Side-chain swaps in a minibinder against a Rhodobacterales ferredoxin

Target, ferredoxin from Rhodobacterales: MFIIITDKPGEYSSELDANVQPVESWKYIFYGKQQATFTIGEVTSEDARIKIIDAQDASCVNSVPSKFFGDFSDIEAARAEINELIHFSDIDARLEKV

Starting binder, 91 residues: SNVEKKVAKIMKAIEDGVKNLKETGKSVLVPLIVRVKPEDQDEFLGKLMEEIAKLEKEHGVEISLHADVLSPSKDPTVYILTIRVRPAASQ

Structure prediction before any mutation:
């Protein structure tokens, strides 16, 4: 089972626990500026949680059940969702593999 | 409807954030990505803000919402919602 985790520079970052293995990450670049980073993670336990850390206050940590970030049956489904989040045809936007 | 289902899912995540705030006493950030059709934008935002206001009154919290558009092509189909839940107090 796979999920998609988002880091937003200047706003928040995500910390994975041992029950989520990062598989691949993609920078979303919009007109030359990184707007987000998408990470596909493989969830190995239904008890997996993601820690969201507020970039403006690192003491503010929210532990969120992994299910809020997706329930993709395979990695191709997660990749397809990332591509549907990002339109490439009309704008200067691209994904850059990390 | 699809709008109601999307708002309900977002409200579940915000309610989880309120619970975490009550347990810790610290503000929380709830990040979400949502796709909304252009014809549904006004209904979606209206219902979401209405539900947020109810939750603020019910729990005595302040909830701020910031929406960024990831794909601003001809249809703004994707938002990153950055939702912060904090104690209701003079700031």
């Amino acid at each position: 089972m796979f999920i998609i985790i988002t880091d937003k520079p200047g706003e928040y970052s995500s910390e994975l626990d041992a029950n989520v293995q990062p598989v691949e990450s993609w920078k979303y670049i919009f007109y030359g500026k990184q707007q987000a980073t998408f990470t596909i993670g493989e969830v190995t336990s239904e008890d997996a949680r993601i820690k969201i850390i507020d970039a403006q206050d690192a003491s503010c940590v929210n532990s969120v059940p992994s299910k809020f970030f997706g329930d993709f049956s395979d990695i191709e489904a997660a990749r397809a969702e990332i591509n549907e989040l990002i339109h490439f045809s009309d704008i200067d936007a691209r994904l850059e593999k990390v | 409807s699809n709008v109601e289902k999307k708002v309900a899912k977002i409200m579940k995540a915000i309610e989880d954030g309120v619970k975490n705030l009550k347990e810790t006493g610290k503000s929380v950030l709830v990040p979400l990505i949502v796709r909304v059709k252009p014809e549904d934008q006004d209904e979606f935002l209206g219902k979401l803000m209405e539900e947020i206001a109810k939750l603020e009154k019910e729990h005595g919290v302040e909830i701020s919402l910031h929406a960024d558009v990831l794909s601003p092509s001809k249809d703004p189909t994707v938002y990153i919602l950055t939702i912060r839940v904090r104690p209701a107090a003079s700031q």

The site combined target strands bearing Tyr12, Tyr28, Phe38, Ile52 and Asn62 with helical segments bearing Phe68 and Leu85. Lys8, Asp54, Glu81 and Glu84 added charge. The binder met this surface with its first helix, three strands and a loop. All structures and binding outcomes here were computed, and none was measured. Each round altered the best design so far, called the parent.

Round 1 made L70G in the binder's loop, where leucine lay against target Tyr28 and Phe38 and formed a backbone hydrogen bond to Tyr28. There was reason to expect weaker binding, and the swap was dropped. No reliable pose emerged. Glycine probably gave up aromatic packing and loosened the loop.

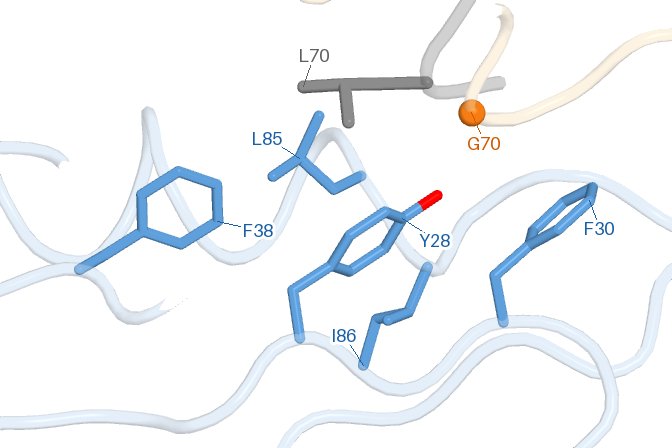
L70G near target Tyr28, Phe38 and Leu85, with the old side chain gray, the new one orange and target residues blue. Here and below, any dashes link polar atoms that lie close in one sampled model; a bond that most other predictions lack is treated as absent in the text.

Round 2 made P72K in the same loop, replacing a proline that rested on target Phe30 and Ile91. The variant's predicted binding trailed the parent's. Its placement was uncertain, but a flexible, charged lysine plausibly suited that nonpolar patch less than a rigid ring.

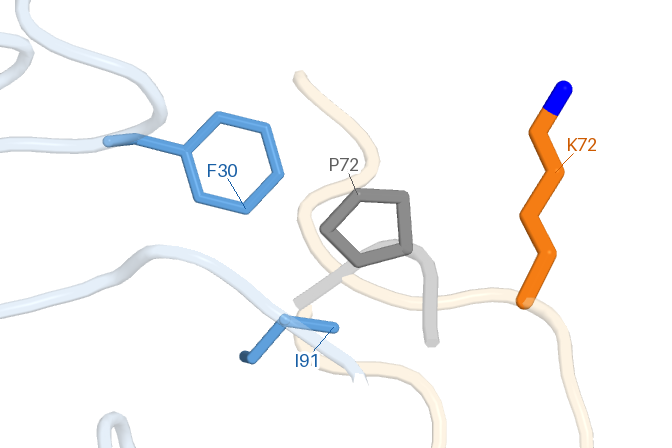
P72K beside target Phe30 and Ile91.

Round 3 paired D68E in the second strand with V78S in the third. Binder Asp68 had packed and formed a salt bridge with target Lys8, while Val78 touched target Leu85. With both swaps introduced, modelled binding improved, and this became the parent. Glu68 kept the salt bridge, and Ser78 added a hydrogen bond to the Leu85 backbone while still packing there. Binder Lys74 also paired with target Glu84. The new polar contacts may have helped, but neither swap could be credited alone.

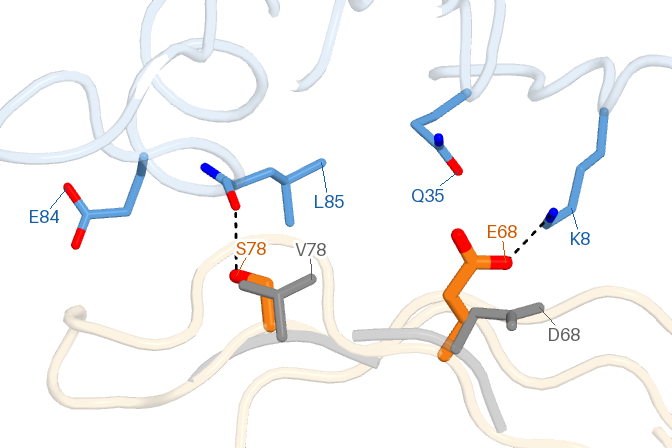
D68E and V78S with target Lys8, Gln35, Glu84 and Leu85.

Round 4 made E68K, reversing the charge that paired with target Lys8. Weaker binding was expected, so glutamate stayed. The new lysine lay against Lys8 and hydrogen-bonded to target Gln35, while binder Ile80 lost Lys8 and binder Arg35 lost its bridge to Glu84. Bringing like charges together was the likely cost.

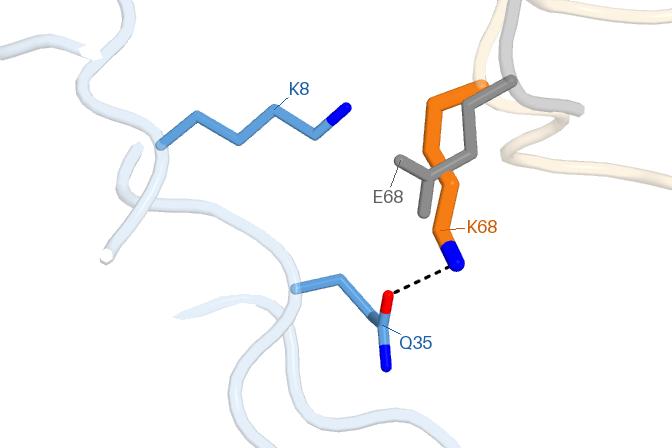
E68K with target Lys8 and Gln35.

Round 5 made R35Y in the first strand, where arginine formed salt bridges with target Glu81 and Glu84 and touched Leu85. Computed binding fell far behind the parent's. The variant could not be placed with confidence. A neutral ring presumably could not replace a long cation beside these acids.

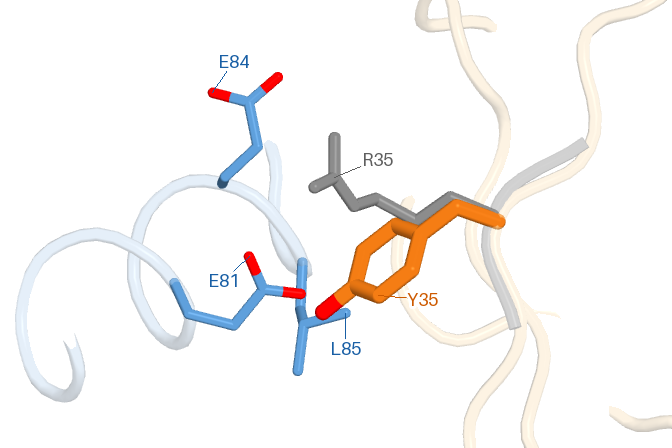
R35Y laid onto the parent's pose, with target Glu81, Glu84 and Leu85.

Round 6 made A13I in the first helix, where alanine sat against target Phe68. Introducing it greatly weakened predicted binding, and it was discarded. No dependable pose was found. The branched side chain may have been too large for a close approach to the ring.

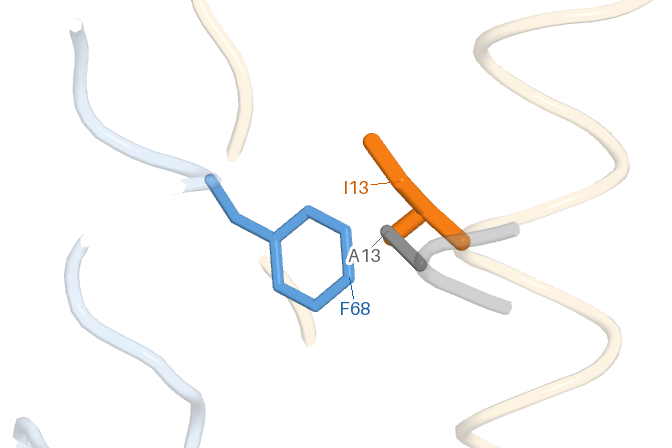
A13I beside target Phe68.

Round 7 made E68S, removing the acid that bridged to target Lys8. There was reason to expect stronger binding, and the swap was carried forward. Serine hydrogen-bonded to Lys8, and binder Ile80 gained contact with target Thr6. A salt bridge was evidently unnecessary here, and a short, neutral partner perhaps let the neighboring strand settle closer.

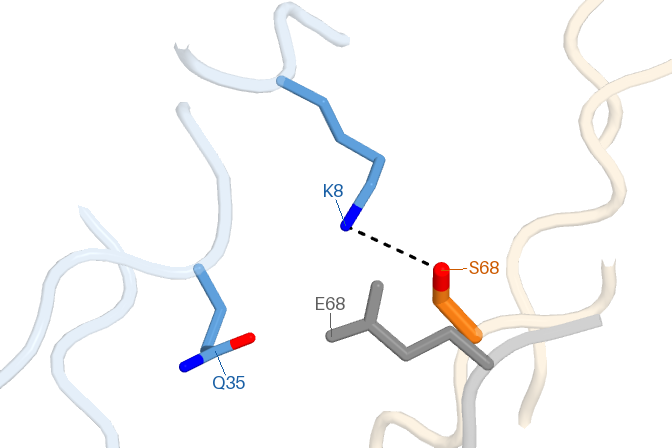
E68S with target Lys8 and Gln35.

Round 8 made P31D in the first strand, where proline nestled against target Tyr12 and Ile52. The variant ranked far below the parent in predicted binding. The binder adopted another pose, with Asp31 making no lasting target contact. This hydrophobic patch probably could not accommodate a carboxylate.

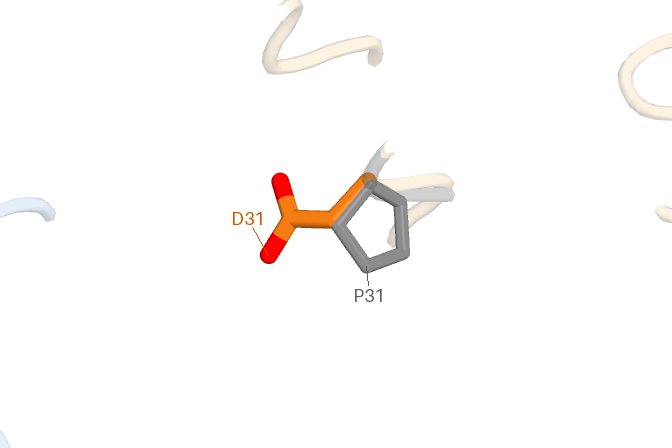
P31D with the parent laid onto the new pose, and no target residue near enough to draw.

Round 9 made S78A, removing the hydroxyl bonded to the backbone of target Leu85. Modelled binding was essentially unchanged, and serine was retained. Alanine still packed on Leu85. Binder Asp16 reached target Phe68, while Arg35 and Lys74 lost polar contacts with target Glu84. The serine's hydrogen bond therefore seemed dispensable.

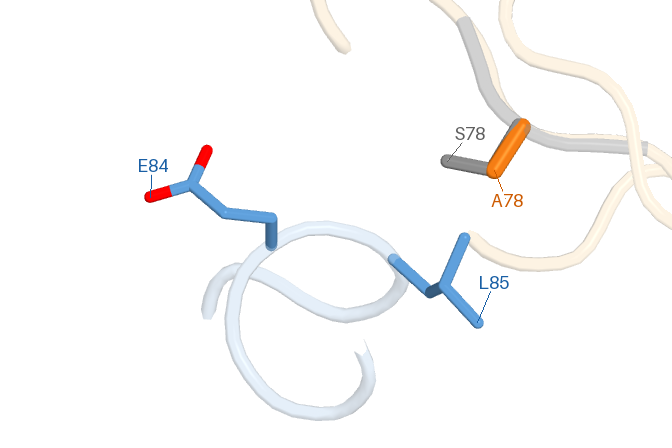
S78A with target Glu84 and Leu85.

Round 10 combined K12E in the helix with L70V in the loop. Lys12 had touched target Phe68, and Leu70 had engaged Tyr28 and Phe38. The pair was expected to weaken binding, and neither swap was kept. Glu12 stayed on Phe68 and formed a salt bridge with target Lys67. Val70 held Tyr28 but exchanged Phe38 for Leu85 and Ile86, while binder Pro72 moved from Phe30 to Ile91 and Ile80 lost Thr6. Poorer aromatic packing may have outweighed the new bridge, though the swaps were not separated.

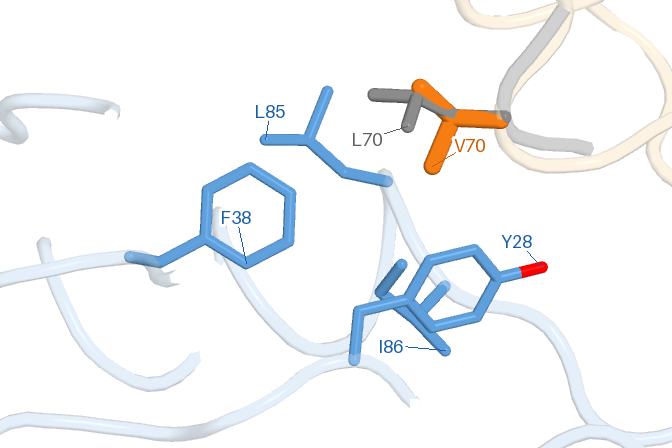
L70V with target Tyr28, Phe38, Leu85 and Ile86.

Round 11 made K74E in the loop, where lysine held target Glu84 through packing, a salt bridge and a hydrogen bond to its backbone. Predicted binding resembled the parent's, and the parent stood. Glu74 had no persistent partner, and binder Arg35 traded its Glu84 bridge for packing. Binder Lys26 and Leu70 picked up target Ser59 and Leu85, respectively. Charge pairing with Glu84 apparently contributed little, or was easily offset.

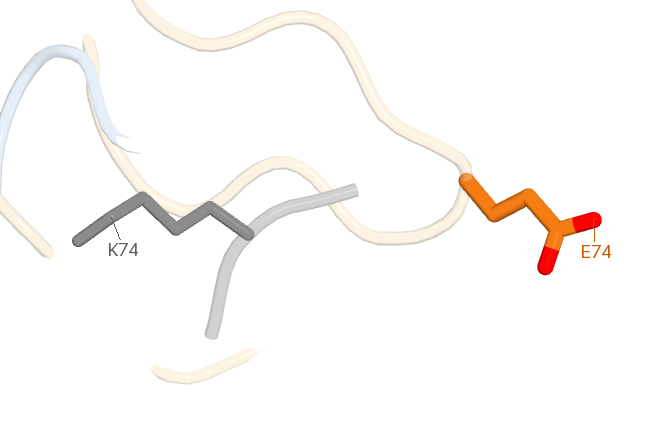
K74E with the parent laid onto the new pose, and no target residue within drawing range.

Round 12 made I80T in the third strand, where isoleucine packed against target Thr6 and Lys8. With threonine in place, computed binding was much weaker. The pose changed, and Thr80 made no steady contact. The smaller, more polar side chain probably failed to cover the nonpolar parts of those residues.

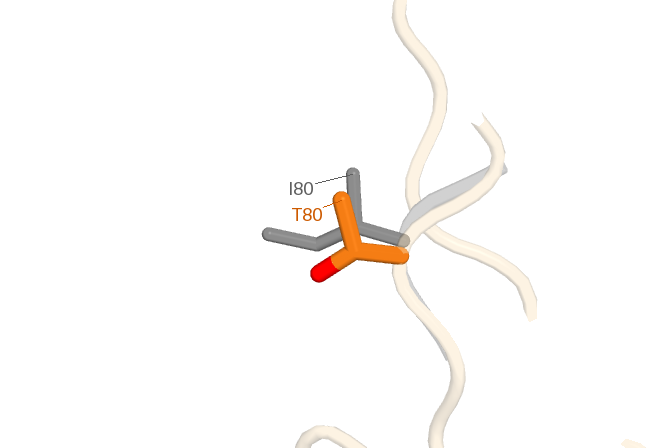
I80T with the parent laid onto the new pose, and no target residue close enough to show.

Round 13 made A13S, adding a hydroxyl to the helix residue facing target Phe68. There was reason to expect far weaker binding, and alanine remained. The model gave no trustworthy pose. Since serine is small, bulk alone could not explain this position, and polarity or a less stable helix may also have mattered.

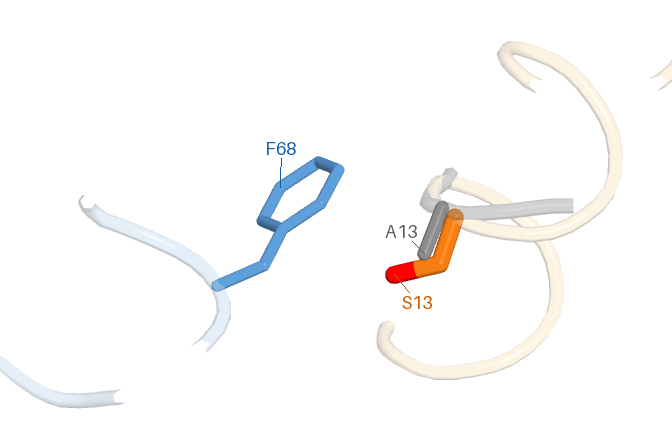
A13S beside target Phe68.

Round 14 made I80W at the strand position touching target Thr6 and Lys8. The variant's modelled binding trailed the parent's by a wide margin. Tryptophan reached target Lys8, Tyr12 and Ala36 and hydrogen-bonded to Tyr12, and binder Ser71 and Thr82 formed new hydrogen bonds. However, position 80 lost Thr6, and binder Ile33 lost Thr6 and Phe38. The large ring likely displaced packing worth more than the additions. Together with threonine, it suggested a need for a medium-sized aliphatic residue.

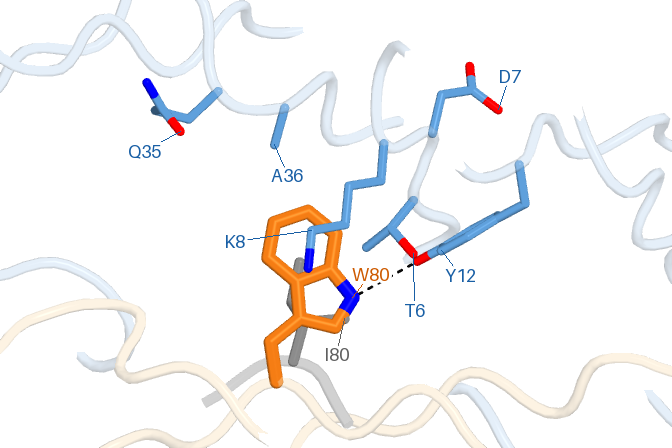
I80W with target Thr6, Lys8, Tyr12 and Ala36.

Round 15 made R35I, replacing the arginine that engaged target Glu81, Glu84 and Leu85. The swap sharply weakened predicted binding and was set aside. No pose was well supported. Isoleucine might suit Leu85 but, like tyrosine, offered the acids no positive charge, which probably accounted for both results.

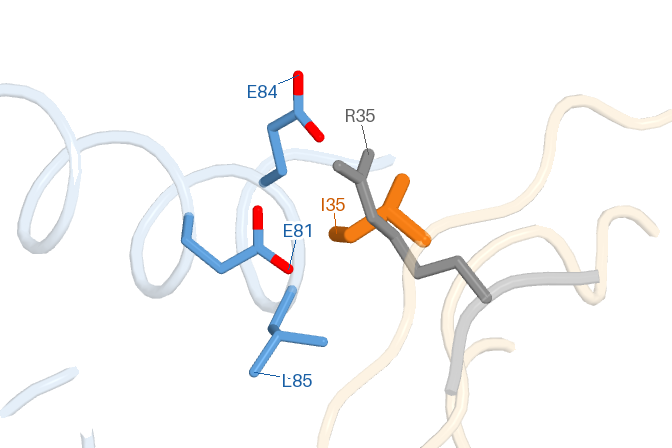
R35I with target Glu81, Glu84 and Leu85.

Round 16 made A13P at the helix's contact with target Phe68. Much weaker binding was expected, and the parent was kept. Proline still touched Phe68, but binder Ile33, Ser68 and Ile80 lost target Phe38, Lys8 and Thr6, respectively. A distorted helix may have shifted the sheet. All three replacements fitted a preference for a small, nonpolar, helix-favoring residue.

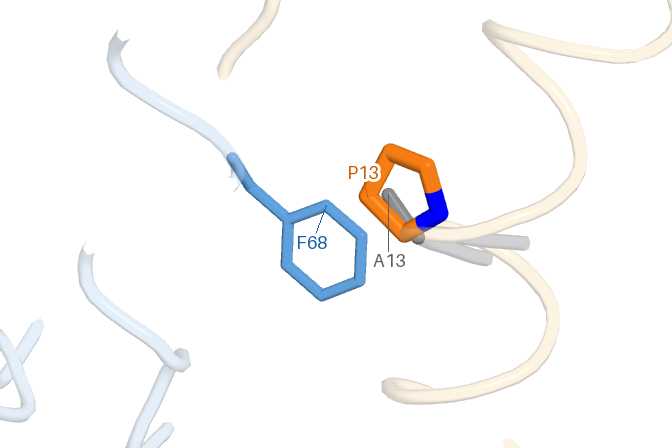
A13P beside target Phe68.

Round 17 made L29H in the first strand. Leucine had packed against target Tyr12, Ile52 and Asp54, with its backbone hydrogen-bonded to Asn62. Computed binding lagged far behind the parent's. The variant had no convincing placement. As with binder position 31, a polar group probably fitted poorly against Tyr12 and Ile52.

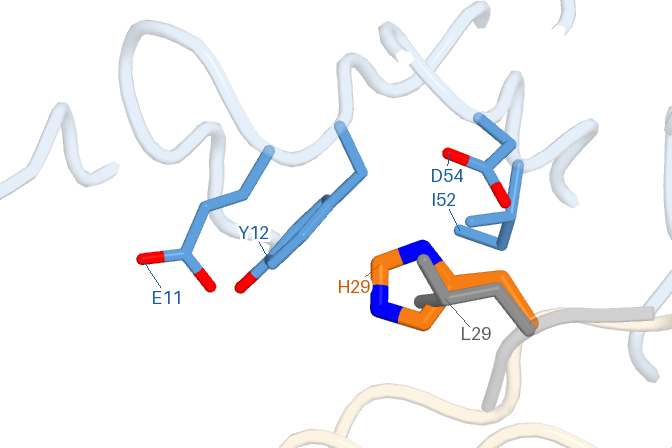
L29H laid onto the parent's pose, with target Glu11, Tyr12, Ile52 and Asp54.

Round 18 made G17S in the first helix, where glycine had no consistent target contact. Adding it improved predicted binding, and the variant became the parent. Ser17 hydrogen-bonded to target Asn62, binder Lys26 engaged Ser59, and binder Val30 packed on Val64. Arg35 and Lys74 gave up their polar contacts with target Glu84. The hydroxyl likely supplied a useful partner for Asn62, and replacing glycine may have steadied the helix.

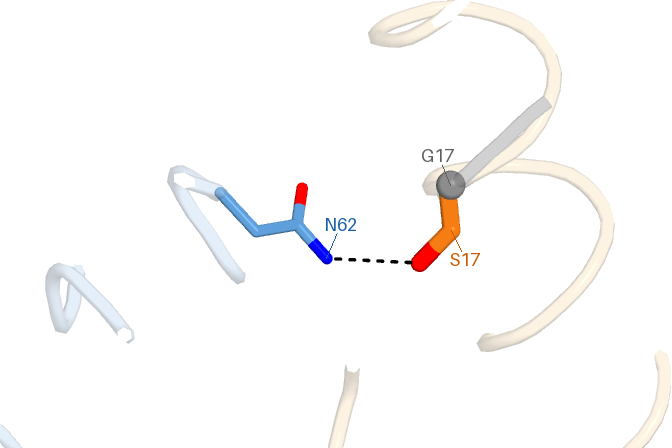
G17S beside target Asn62.

Round 19 made L32H in the first strand, where leucine only grazed target Phe68. There was reason to expect weaker binding, so leucine stayed. Histidine likewise made only marginal contact. Binder Ile80 lost target Thr6, while Asp16, Leu29 and Arg35 gained contacts with target Phe68, Asp54 and Glu84, respectively. These shifts did not clearly explain the result.

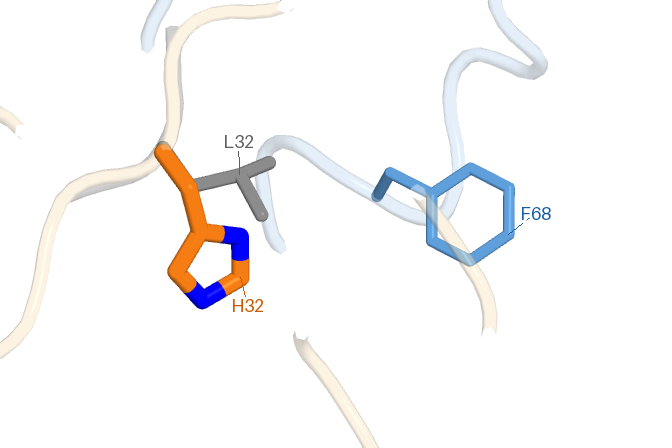
L32H near target Phe68.

The best design came from round 18 and carried G17S, D68S and V78S. Its predicted binding was far better than that of the start, and its interface was modelled with confidence.

Final binder: SNVEKKVAKIMKAIEDSVKNLKETGKSVLVPLIVRVKPEDQDEFLGKLMEEIAKLEKEHGVEISLHASVLSPSKDPTSYILTIRVRPAASQ

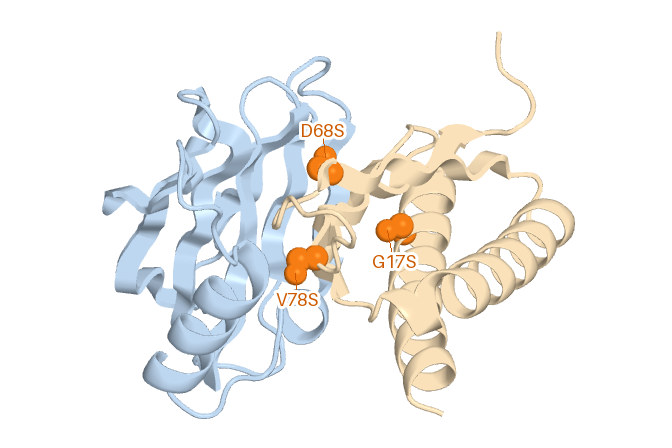
The final complex, with the target pale blue, the binder pale orange and side chains that differ from the start shown as orange spheres.

Overall, the predictions favored close nonpolar packing, with binder Leu29 and Pro31 on target Tyr12 and Ile52, Ile80 on Thr6 and Lys8, Leu70 on Tyr28 and Phe38, and Pro72 on Phe30. Binder Ile33 belonged to this packing but was never varied. Target Phe68 was best met by alanine at position 13, and leucine was preferred to histidine at 32. Among polar contacts, the predictions favored serine at 17 for target Asn62, serine at 68 for Lys8, and arginine at 35 near Glu81. Salt bridges to Glu84 appeared optional, and position 78 accepted serine or alanine. The changes they disfavored were polar groups on the hydrophobic patches, extra bulk at 13 or 80, proline at 13, glycine at 70, a positive charge facing Lys8 and loss of the charge at 35.